User: The target is small ubiquitin-related modifier (SUMO): MSEEKPKEGVKTENDHINLKVAGQDGSVVQFKIKRHTPLSKLMKAYCERQGLSMRQIRFRFDGQPISETDTPAQLEMEDEDTIDVFQQQTGGVRGGQLPLGCSP

The starting antibody Fv, numbered sequentially along its heavy (H:) and light (L:) chains, is: VH: EVQLVESGGGLVQPGGSLRLSCAASGFTSSDYETHWVRQAPGKGLEWVASIYGGGDMVSYADSVKGRFTISADTSKNTAYLQMNSLRAEDTAVYYCARQLEVLRGGGGTLSLTAYWGQGTLVTVSS VL: DIQMTQSPSSLSASVGDRVTITCRASQSINNGLAWYQQKPGKAPKLLIYSASSLLSGVPSRFSGSRSGTDFTLTISSLQPEDFATYYCQQNYNPPYKTFGQGTKVEIK

Structure prediction before any mutation:
Amino acid sequence: MSEEKPKEGVKTENDHINLKVAGQDGSVVQFKIKRHTPLSKLMKAYCERQGLSMRQIRFRFDGQPISETDTPAQLEMEDEDTIDVFQQQTGGVRGGQLPLGCSP
Amino acid sequence: EVQLVESGGGLVQPGGSLRLSCAASGFTSSDYETHWVRQAPGKGLEWVASIYGGGDMVSYADSVKGRFTISADTSKNTAYLQMNSLRAEDTAVYYCARQLEVLRGGGGTLSLTAYWGQGTLVTVSS
Amino acid sequence: DIQMTQSPSSLSASVGDRVTITCRASQSINNGLAWYQQKPGKAPKLLIYSASSLLSGVPSRFSGSRSGTDFTLTISSLQPEDFATYYCQQNYNPPYKTFGQGTKVEIK
Repeated sequence: MSEEKPKEGVKTENDHINLKVAGQDGSVVQFKIKRHTPLSKLMKAYCERQGLSMRQIRFRFDGQPISETDTPAQLEMEDEDTIDVFQQQTGGVRGGQLPLGCSP
Repeated sequence: EVQLVESGGGLVQPGGSLRLSCAASGFTSSDYETHWVRQAPGKGLEWVASIYGGGDMVSYADSVKGRFTISADTSKNTAYLQMNSLRAEDTAVYYCARQLEVLRGGGGTLSLTAYWGQGTLVTVSS
Repeated sequence: DIQMTQSPSSLSASVGDRVTITCRASQSINNGLAWYQQKPGKAPKLLIYSASSLLSGVPSRFSGSRSGTDFTLTISSLQPEDFATYYCQQNYNPPYKTFGQGTKVEIK
């Protein structure tokens, strides 16, 4: 009885999950991240790939801010969960009206 | 001096396995992204897989999902590509590449795929 | 999947010519576009990142631009060492780091 399909299916690493990062513009970027990795690494990678500064955006899960030391395991994230991204001062001021704030 | 050296290529039958290695030297940090990019003879470049650091984050091209596994040993500054269930269309030169980090104005860091190895040839044929 | 459509597939040009290569993304990738040069038997070489930023050491005759999802690599005055194959790559979404199919620039 050898055939066949026993293949092993895809052997994902047991400690990784897929997370979606959703922007206000409807964009979605996917990451496969270890459950015990600080989410600050995902946030840094997102910013570096989007051309954004960490100071200009905020990340939320289930409506709550994500702190730099939070992990997917600590927040009890499940596979295919979504992290939402918000501009800190979206749109900003053009032409010298209100300045775009840098975070403190 | 920064160097990337691929190894582990060779001739293998369809359905077989190979493990490629990408040894990095001259880097001072293990938090770089490492990428595998392949090029079939006479064809263009195809991204295969990426890993951040020691495996904190990974990603794969659809053409290799379920068959290839990317991993790293940060203590050896080495990334690996385990290739299983190989097919004729996996025949290619496999390059590893690493990110150069450049500081941006405004306090961010930009990662550029600027360091490349010489490539290692994988041939899948009966 | 994000698909990158690169054109032309090849072109012939003389030293001194202005050369333009185009890459179109199937959806928005913001500025997440890089250009590479590859000569036969060699690894690719990064020229331009973030659509228009020149890597240190790349000659200023190379430039990149973006209009929406259309990206252009321009060589303002082609030199003998510029005869090579050029690839665009999107690196906006990691599992979809897709290369264009390449443009071979040949001597006329």

Model: All structures and binding effects discussed here are computed, not measured.

User: The first step changes H: aspartate 31 to tyrosine, H: valine 58 to tyrosine, H: threonine 109 to histidine and L: proline 94 to glutamate. What happens?

Model: The predicted effect is strongly negative, so the starting design remains the working design. Originally, H:Val58 in CDR-H2 pairs backbones with the target's Lys32, and L:Pro94 in CDR-L3 rests against its Phe31 and Arg49; the other two residues only graze the target. The variant has no reliable pose, so no single edit can be blamed.

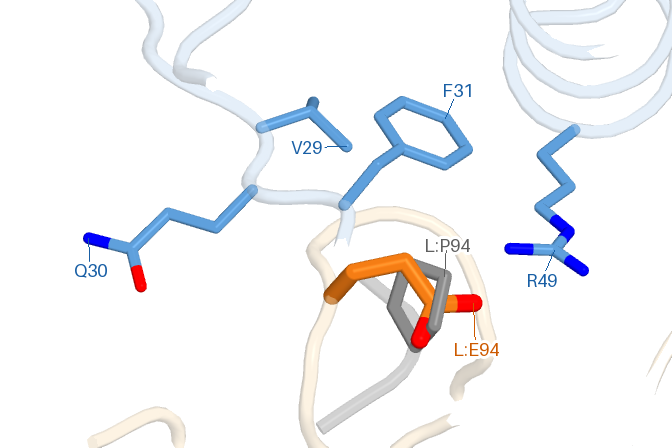
L: proline 94 to glutamate, overlaid on the earlier pose near target Phe31 and Arg49, with the old side chain gray, the new orange and the target blue. Only one of the repeated predictions is pictured each time, with dashes for its possible hydrogen bonds; the text counts only contacts that most of the models share.

User: What about H: glutamate 33 to methionine, H: glycine 55 to lysine, H: valine 58 to aspartate and H: threonine 109 to valine?

Model: The calculation heavily disfavors them, and the binder's placement becomes uncertain. Methionine cannot keep the salt bridge from H:Glu33 in CDR-H1 to the target's Arg49. Charges also arrive at H:Gly55 and H:Val58, whose backbones bond to a target strand, at His16 and Lys32.

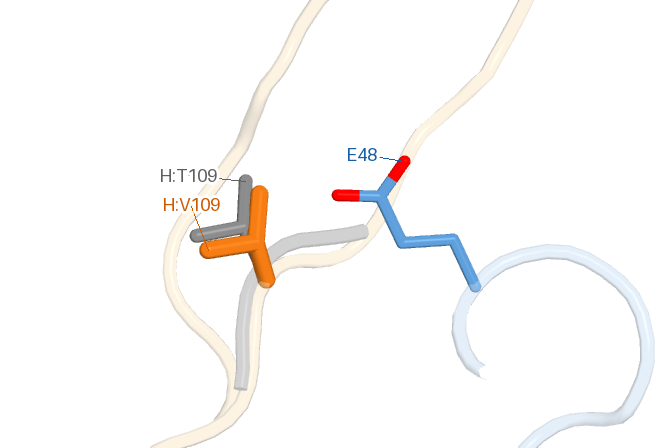
H: threonine 109 to valine, overlaid on the earlier pose near target Glu48.

User: And H: glutamate 33 to aspartate, L: asparagine 30 to threonine and L: asparagine 91 to serine?

Model: These are predicted to be very damaging, leaving no dependable pose. The asparagines only brush the target's Gln50 and Arg49. Aspartate keeps the charge of H:Glu33 but may be too short to reach Arg49.

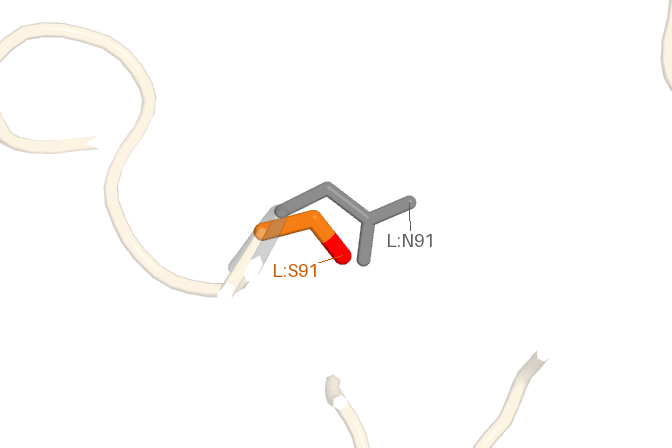
L: asparagine 91 to serine, overlaid on the earlier pose, with no target residue near enough to draw.

User: Next come H: aspartate 56 to tyrosine, H: methionine 57 to leucine and L: tyrosine 92 to glutamate.

Model: The modelled interface deteriorates sharply, with no trustworthy pose. All three positions are closely engaged beforehand. H:Asp56 forms a salt bridge with the target's Lys41, H:Met57 nestles among its Phe31, Ile33, Lys41 and Leu42, and L:Tyr92 hydrogen-bonds to its Gln50. Losing a charge, a flexible hydrophobic chain or a ring could each matter.

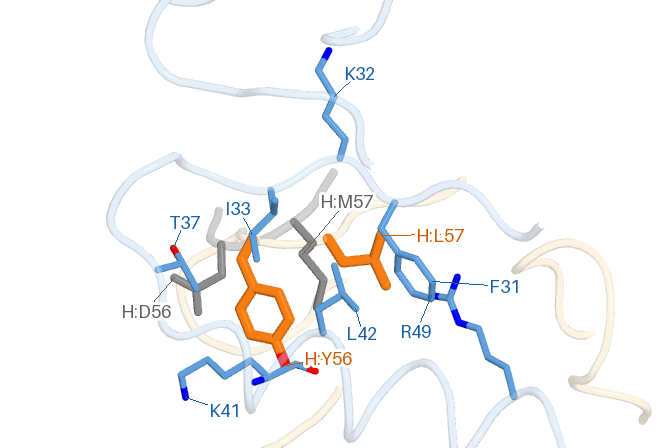
H: aspartate 56 to tyrosine and H: methionine 57 to leucine, with target Phe31, Ile33, Lys41 and Leu42.

User: What does L: proline 94 to glycine do alone?

Model: Its predicted effect is negative. Glycine removes the ring lying against the target's Phe31 and Arg49 and probably loosens CDR-L3, and the complex can no longer be placed with confidence.

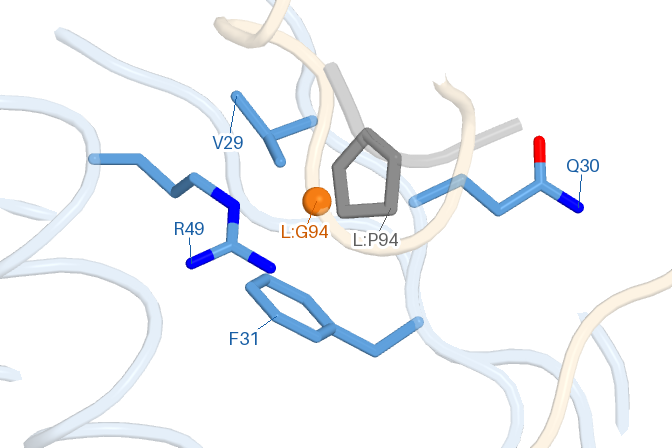
L: proline 94 to glycine, with target Phe31 and Arg49.

User: How about H: glycine 55 to asparagine, H: serine 111 to tyrosine and L: proline 94 to isoleucine?

Model: This set is strongly disfavored, and its pose is unresolved. H:Ser111 in CDR-H3 loses the small side chain that hydrogen-bonds to the target's Glu48. All three replacements are bulkier, so crowding is a possible cause.

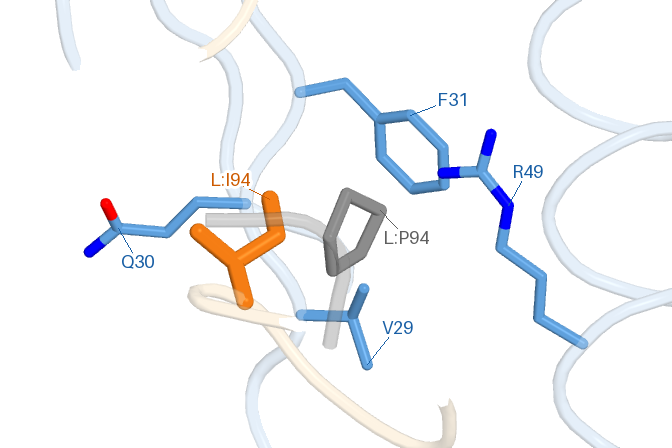
L: proline 94 to isoleucine, overlaid on the earlier pose near target Phe31 and Arg49.

User: Now take H: glutamate 101 to leucine, H: glycine 106 to serine, L: proline 94 to glycine and L: lysine 97 to leucine.

Model: The modelled interface improves greatly, and this becomes the working design. Previously, H:Glu101 in CDR-H3 sits near the target's Glu48, and L:Lys97 in CDR-L3 near its Arg49. Both are like-charge pairings on the target's helix, and the leucines plausibly relieve that repulsion, though no edit is isolated.

The pose shifts: H:Leu110 meets target Gly51, and H:Ser111 pairs backbones with Glu48. However, H:Glu33 also nears Glu48, and H:Asp56 loses its hydrogen bond to target Thr37. H:Ser106 has no stable contact, and L:Gly94 only skims Arg49. Disfavored alone, that glycine is carried forward in this new context.

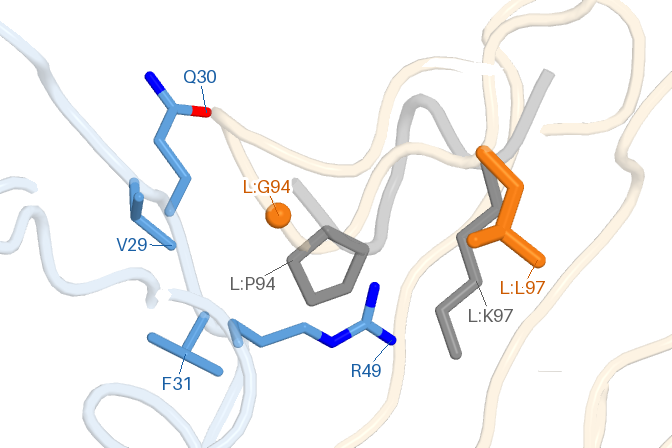
L: proline 94 to glycine and L: lysine 97 to leucine, with target Phe31 and Arg49.

User: What follows from H: serine 111 to alanine, H: threonine 113 to leucine and L: glycine 32 to leucine?

Model: The combination is predicted to be advantageous, and all three join the working design. H:Ala111 keeps the backbone bond and packing with the target's Glu48, so the hydroxyl seems dispensable. L:Leu32 in CDR-L1 reaches target Gln50, which glycine does not, while position H:113 stays off the interface.

Elsewhere, H:Glu33 no longer crowds Glu48, and CDR-H2 regains contacts with target His16, Thr37 and Lys41. The added packing may help, but credit belongs to the set.

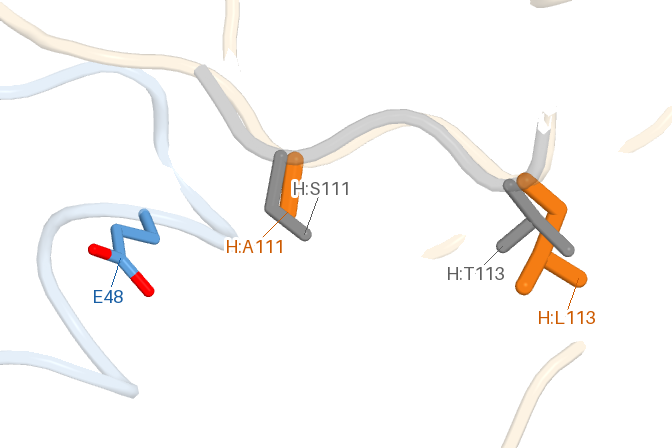
H: serine 111 to alanine and H: threonine 113 to leucine, with target Glu48.

User: Suppose we change L: asparagine 30 to lysine, L: leucine 32 to phenylalanine, L: asparagine 91 to aspartate and L: tyrosine 92 to phenylalanine.

Model: The predicted effect is severely negative, and no clear pose emerges. L:Leu32, L:Asn91 and L:Tyr92 normally lie along the target's Arg49 and Gln50. Phenylalanine lacks the hydroxyl with which L:Tyr92 can bond to target Asp25, one possible cost among several.

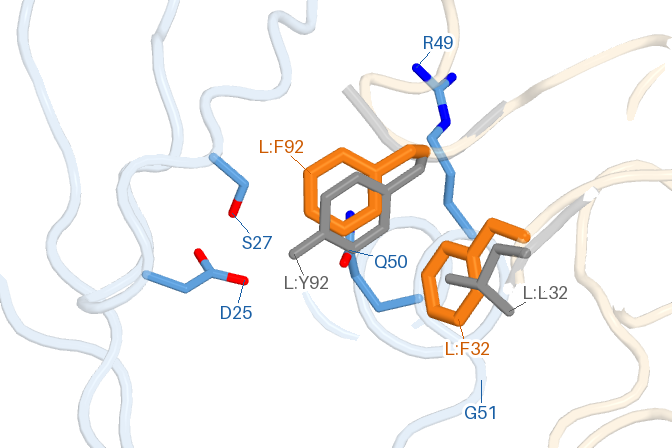
L: tyrosine 92 to phenylalanine and L: leucine 32 to phenylalanine, overlaid on the earlier pose near target Asp25, Ser27 and Gln50.

User: And H: valine 58 to proline, H: threonine 109 to valine and L: leucine 32 to alanine?

Model: The calculation disfavors these by a wide margin and settles on no pose. Proline has no amide hydrogen, which may disrupt the backbone pairing of H:Val58 with the target's Lys32. Alanine shortens the side chain touching target Gln50, while H:Thr109 has only glancing contacts to lose.

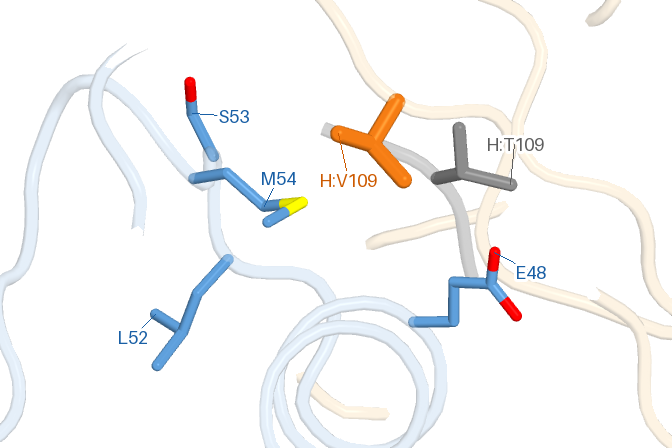
H: threonine 109 to valine, with target Glu48, Leu52 and Ser53.

User: What about just L: tyrosine 92 to arginine?

Model: It is predicted to be damaging. Arginine turns the hydrogen bond with the target's Asp25 into a salt bridge and hydrogen-bonds to its Ser27 and Gln50. Yet packing against Gln50 disappears, as does that of L:Asn91 against target Arg49 and H:Arg104 against target Gly51. The extra polar bonds, including new ones from L:Asn91, apparently cannot replace that fit.

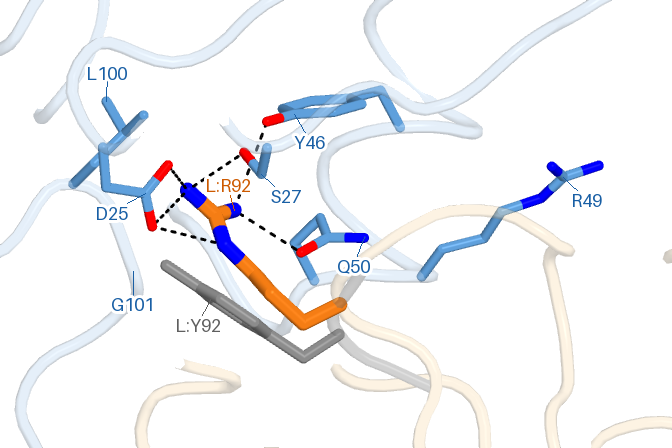
L: tyrosine 92 to arginine, with target Asp25, Ser27 and Gln50.

User: And H: glycine 55 to alanine?

Model: This is predicted to be tolerated, with essentially no change, so the working design keeps glycine. The hydrogen bond to the target's His16 comes from the backbone and survives the added methyl group.

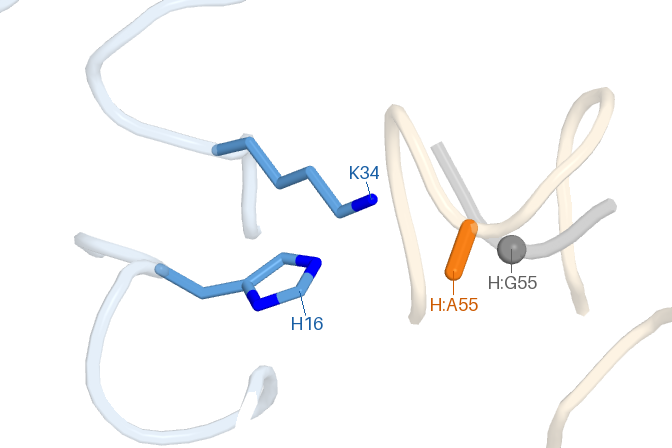
H: glycine 55 to alanine, with target His16 and Lys34.

User: Then H: glycine 55 to histidine, H: aspartate 56 to glutamate and H: glycine 107 to glutamate?

Model: The modelled interface deteriorates badly, and the pose becomes unreliable. H:Asp56 ordinarily bonds to the target's Lys34, Thr37 and Lys41; a longer acid or a bulky neighbor might upset that geometry. H:Gly107 only grazes target Ser53.

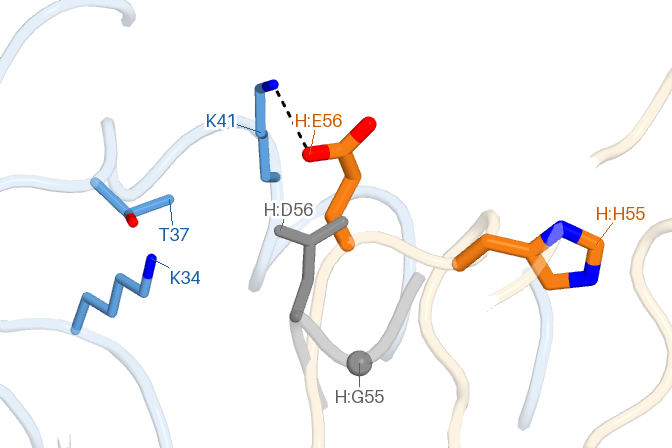
H: aspartate 56 to glutamate and H: glycine 55 to histidine, with target Lys34, Thr37 and Lys41.

User: How does H: serine 106 to aspartate fare?

Model: The predicted effect is neutral, and serine stays. In the working design, this CDR-H3 residue's backbone hydrogen-bonds to the target's Gln56. Aspartate bonds to Gln56 through its side chain instead, seemingly an even trade.

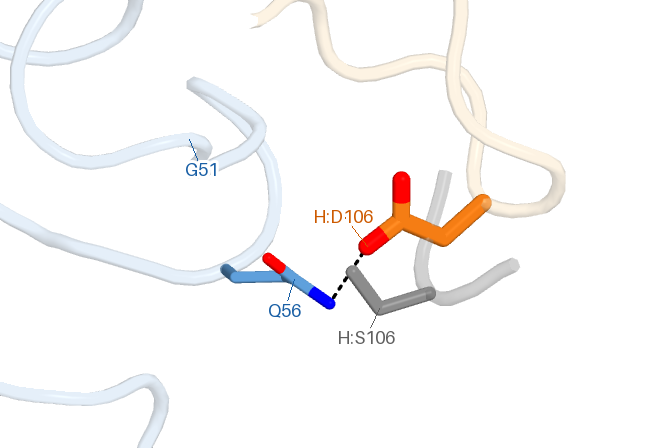
H: serine 106 to aspartate, with target Gly51 and Gln56.

User: Consider H: tyrosine 52 to phenylalanine, H: glycine 55 to leucine, H: leucine 101 to phenylalanine and H: leucine 110 to tyrosine.

Model: They are predicted to be highly damaging, with no credible pose. Beforehand, H:Tyr52 leans on the target's Lys41, and H:Leu101 and H:Leu110 on its Glu48 and Gly51. Rigid rings may fit poorly where the leucines sit, but the CDR-H2 edits could equally be responsible.

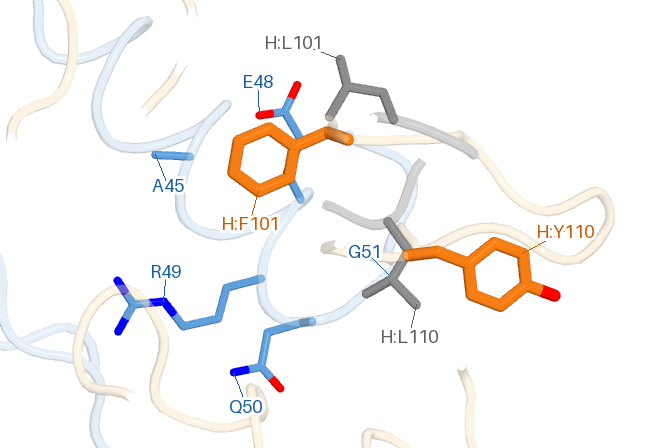
H: leucine 101 to phenylalanine and H: leucine 110 to tyrosine, overlaid on the earlier pose near target Glu48 and Gly51.

User: What about H: aspartate 56 to tyrosine, H: leucine 101 to methionine and H: leucine 110 to histidine?

Model: The calculation strongly disfavors them. H:Tyr56 keeps the backbone bond to the target's Lys34 but loses the Lys41 salt bridge and Thr37 hydrogen bond. H:Met101 still touches target Glu48, and H:His110 keeps the Gly51 contact while adding a bond to Arg49's backbone. Packing by H:Arg104 and L:Tyr92 also weakens. The lost aspartate is a plausible cause, though not an isolated one.

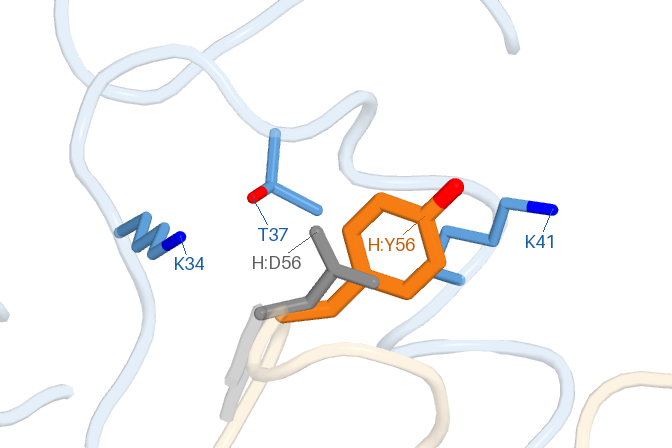
H: aspartate 56 to tyrosine, with target Lys34, Thr37 and Lys41.

User: And H: arginine 104 to leucine?

Model: The predicted effect is positive, and leucine enters the working design. Both residues lie against the target's Gly51, so the contacts alone do not explain the gain. Perhaps a compact nonpolar side chain suits this spot, where arginine has no salt bridge.

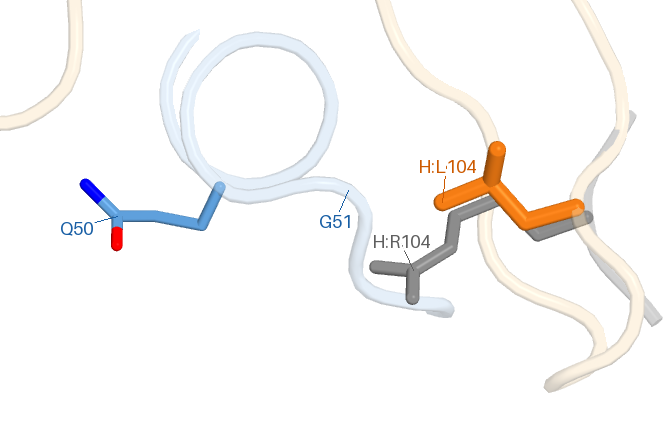
H: arginine 104 to leucine, with target Gln50 and Gly51.

User: What happens with H: leucine 104 to asparagine, H: serine 106 to glycine and H: glycine 107 to tyrosine?

Model: The modelled interface deteriorates greatly, leaving the pose in doubt. Asparagine replaces the nonpolar cover over the target's Gly51 with a polar group, and the other edits may reshape the loop near its Ser53 and Gln56.

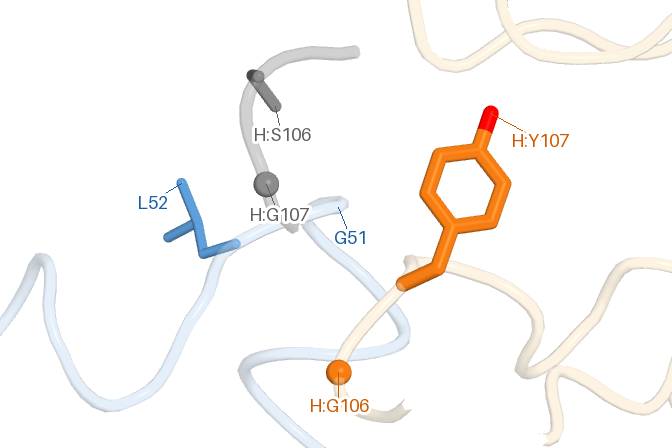
H: glycine 107 to tyrosine and H: serine 106 to glycine, overlaid on the earlier pose near target Gly51 and Leu52.

User: Which design comes out best, and what does this target want?

Model: The best carries H:Leu101, H:Leu104, H:Ser106, H:Ala111, H:Leu113, L:Leu32, L:Gly94 and L:Leu97. It is predicted to be far better than the start, with a confidently modelled interface: VH: EVQLVESGGGLVQPGGSLRLSCAASGFTSSDYETHWVRQAPGKGLEWVASIYGGGDMVSYADSVKGRFTISADTSKNTAYLQMNSLRAEDTAVYYCARQLLVLLGSGGTLALLAYWGQGTLVTVSS VL: DIQMTQSPSSLSASVGDRVTITCRASQSINNLLAWYQQKPGKAPKLLIYSASSLLSGVPSRFSGSRSGTDFTLTISSLQPEDFATYYCQQNYNGPYLTFGQGTKVEIK

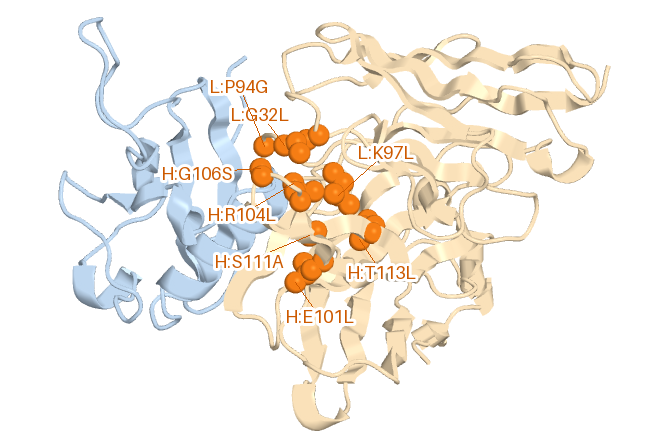
The final complex, with the target pale blue, the binder pale orange and side chains that differ from the start as orange spheres.

Along the target's strands, the predictions favor backbone bonding: H:Gly55 to His16, H:Asp56 to Lys34, H:Val58 to Lys32, and L:Asn93 and L:Gly94 to Val28. They favor keeping a small residue at H:55, a short acid at H:56 for target Thr37 and Lys41, and methionine at H:57 against target Phe31, Ile33 and Leu42.

Around the target's Glu48 to Gly51, they favor uncharged, mostly aliphatic side chains: leucines at H:101, H:104, H:110, L:32 and L:97, and alanine at H:111. At L:92, tyrosine offers both packing against target Gln50 and a hydrogen bond to Asp25.

The predictions suggest avoiding like charges beside target Glu48 and Arg49, trading the L:92 ring for a charge, and placing bulky residues or proline in the backbone-bonded stretch of CDR-H2. Most of these preferences come from grouped edits; the most direct evidence is for leucine over arginine at H:104 and tyrosine over arginine at L:92.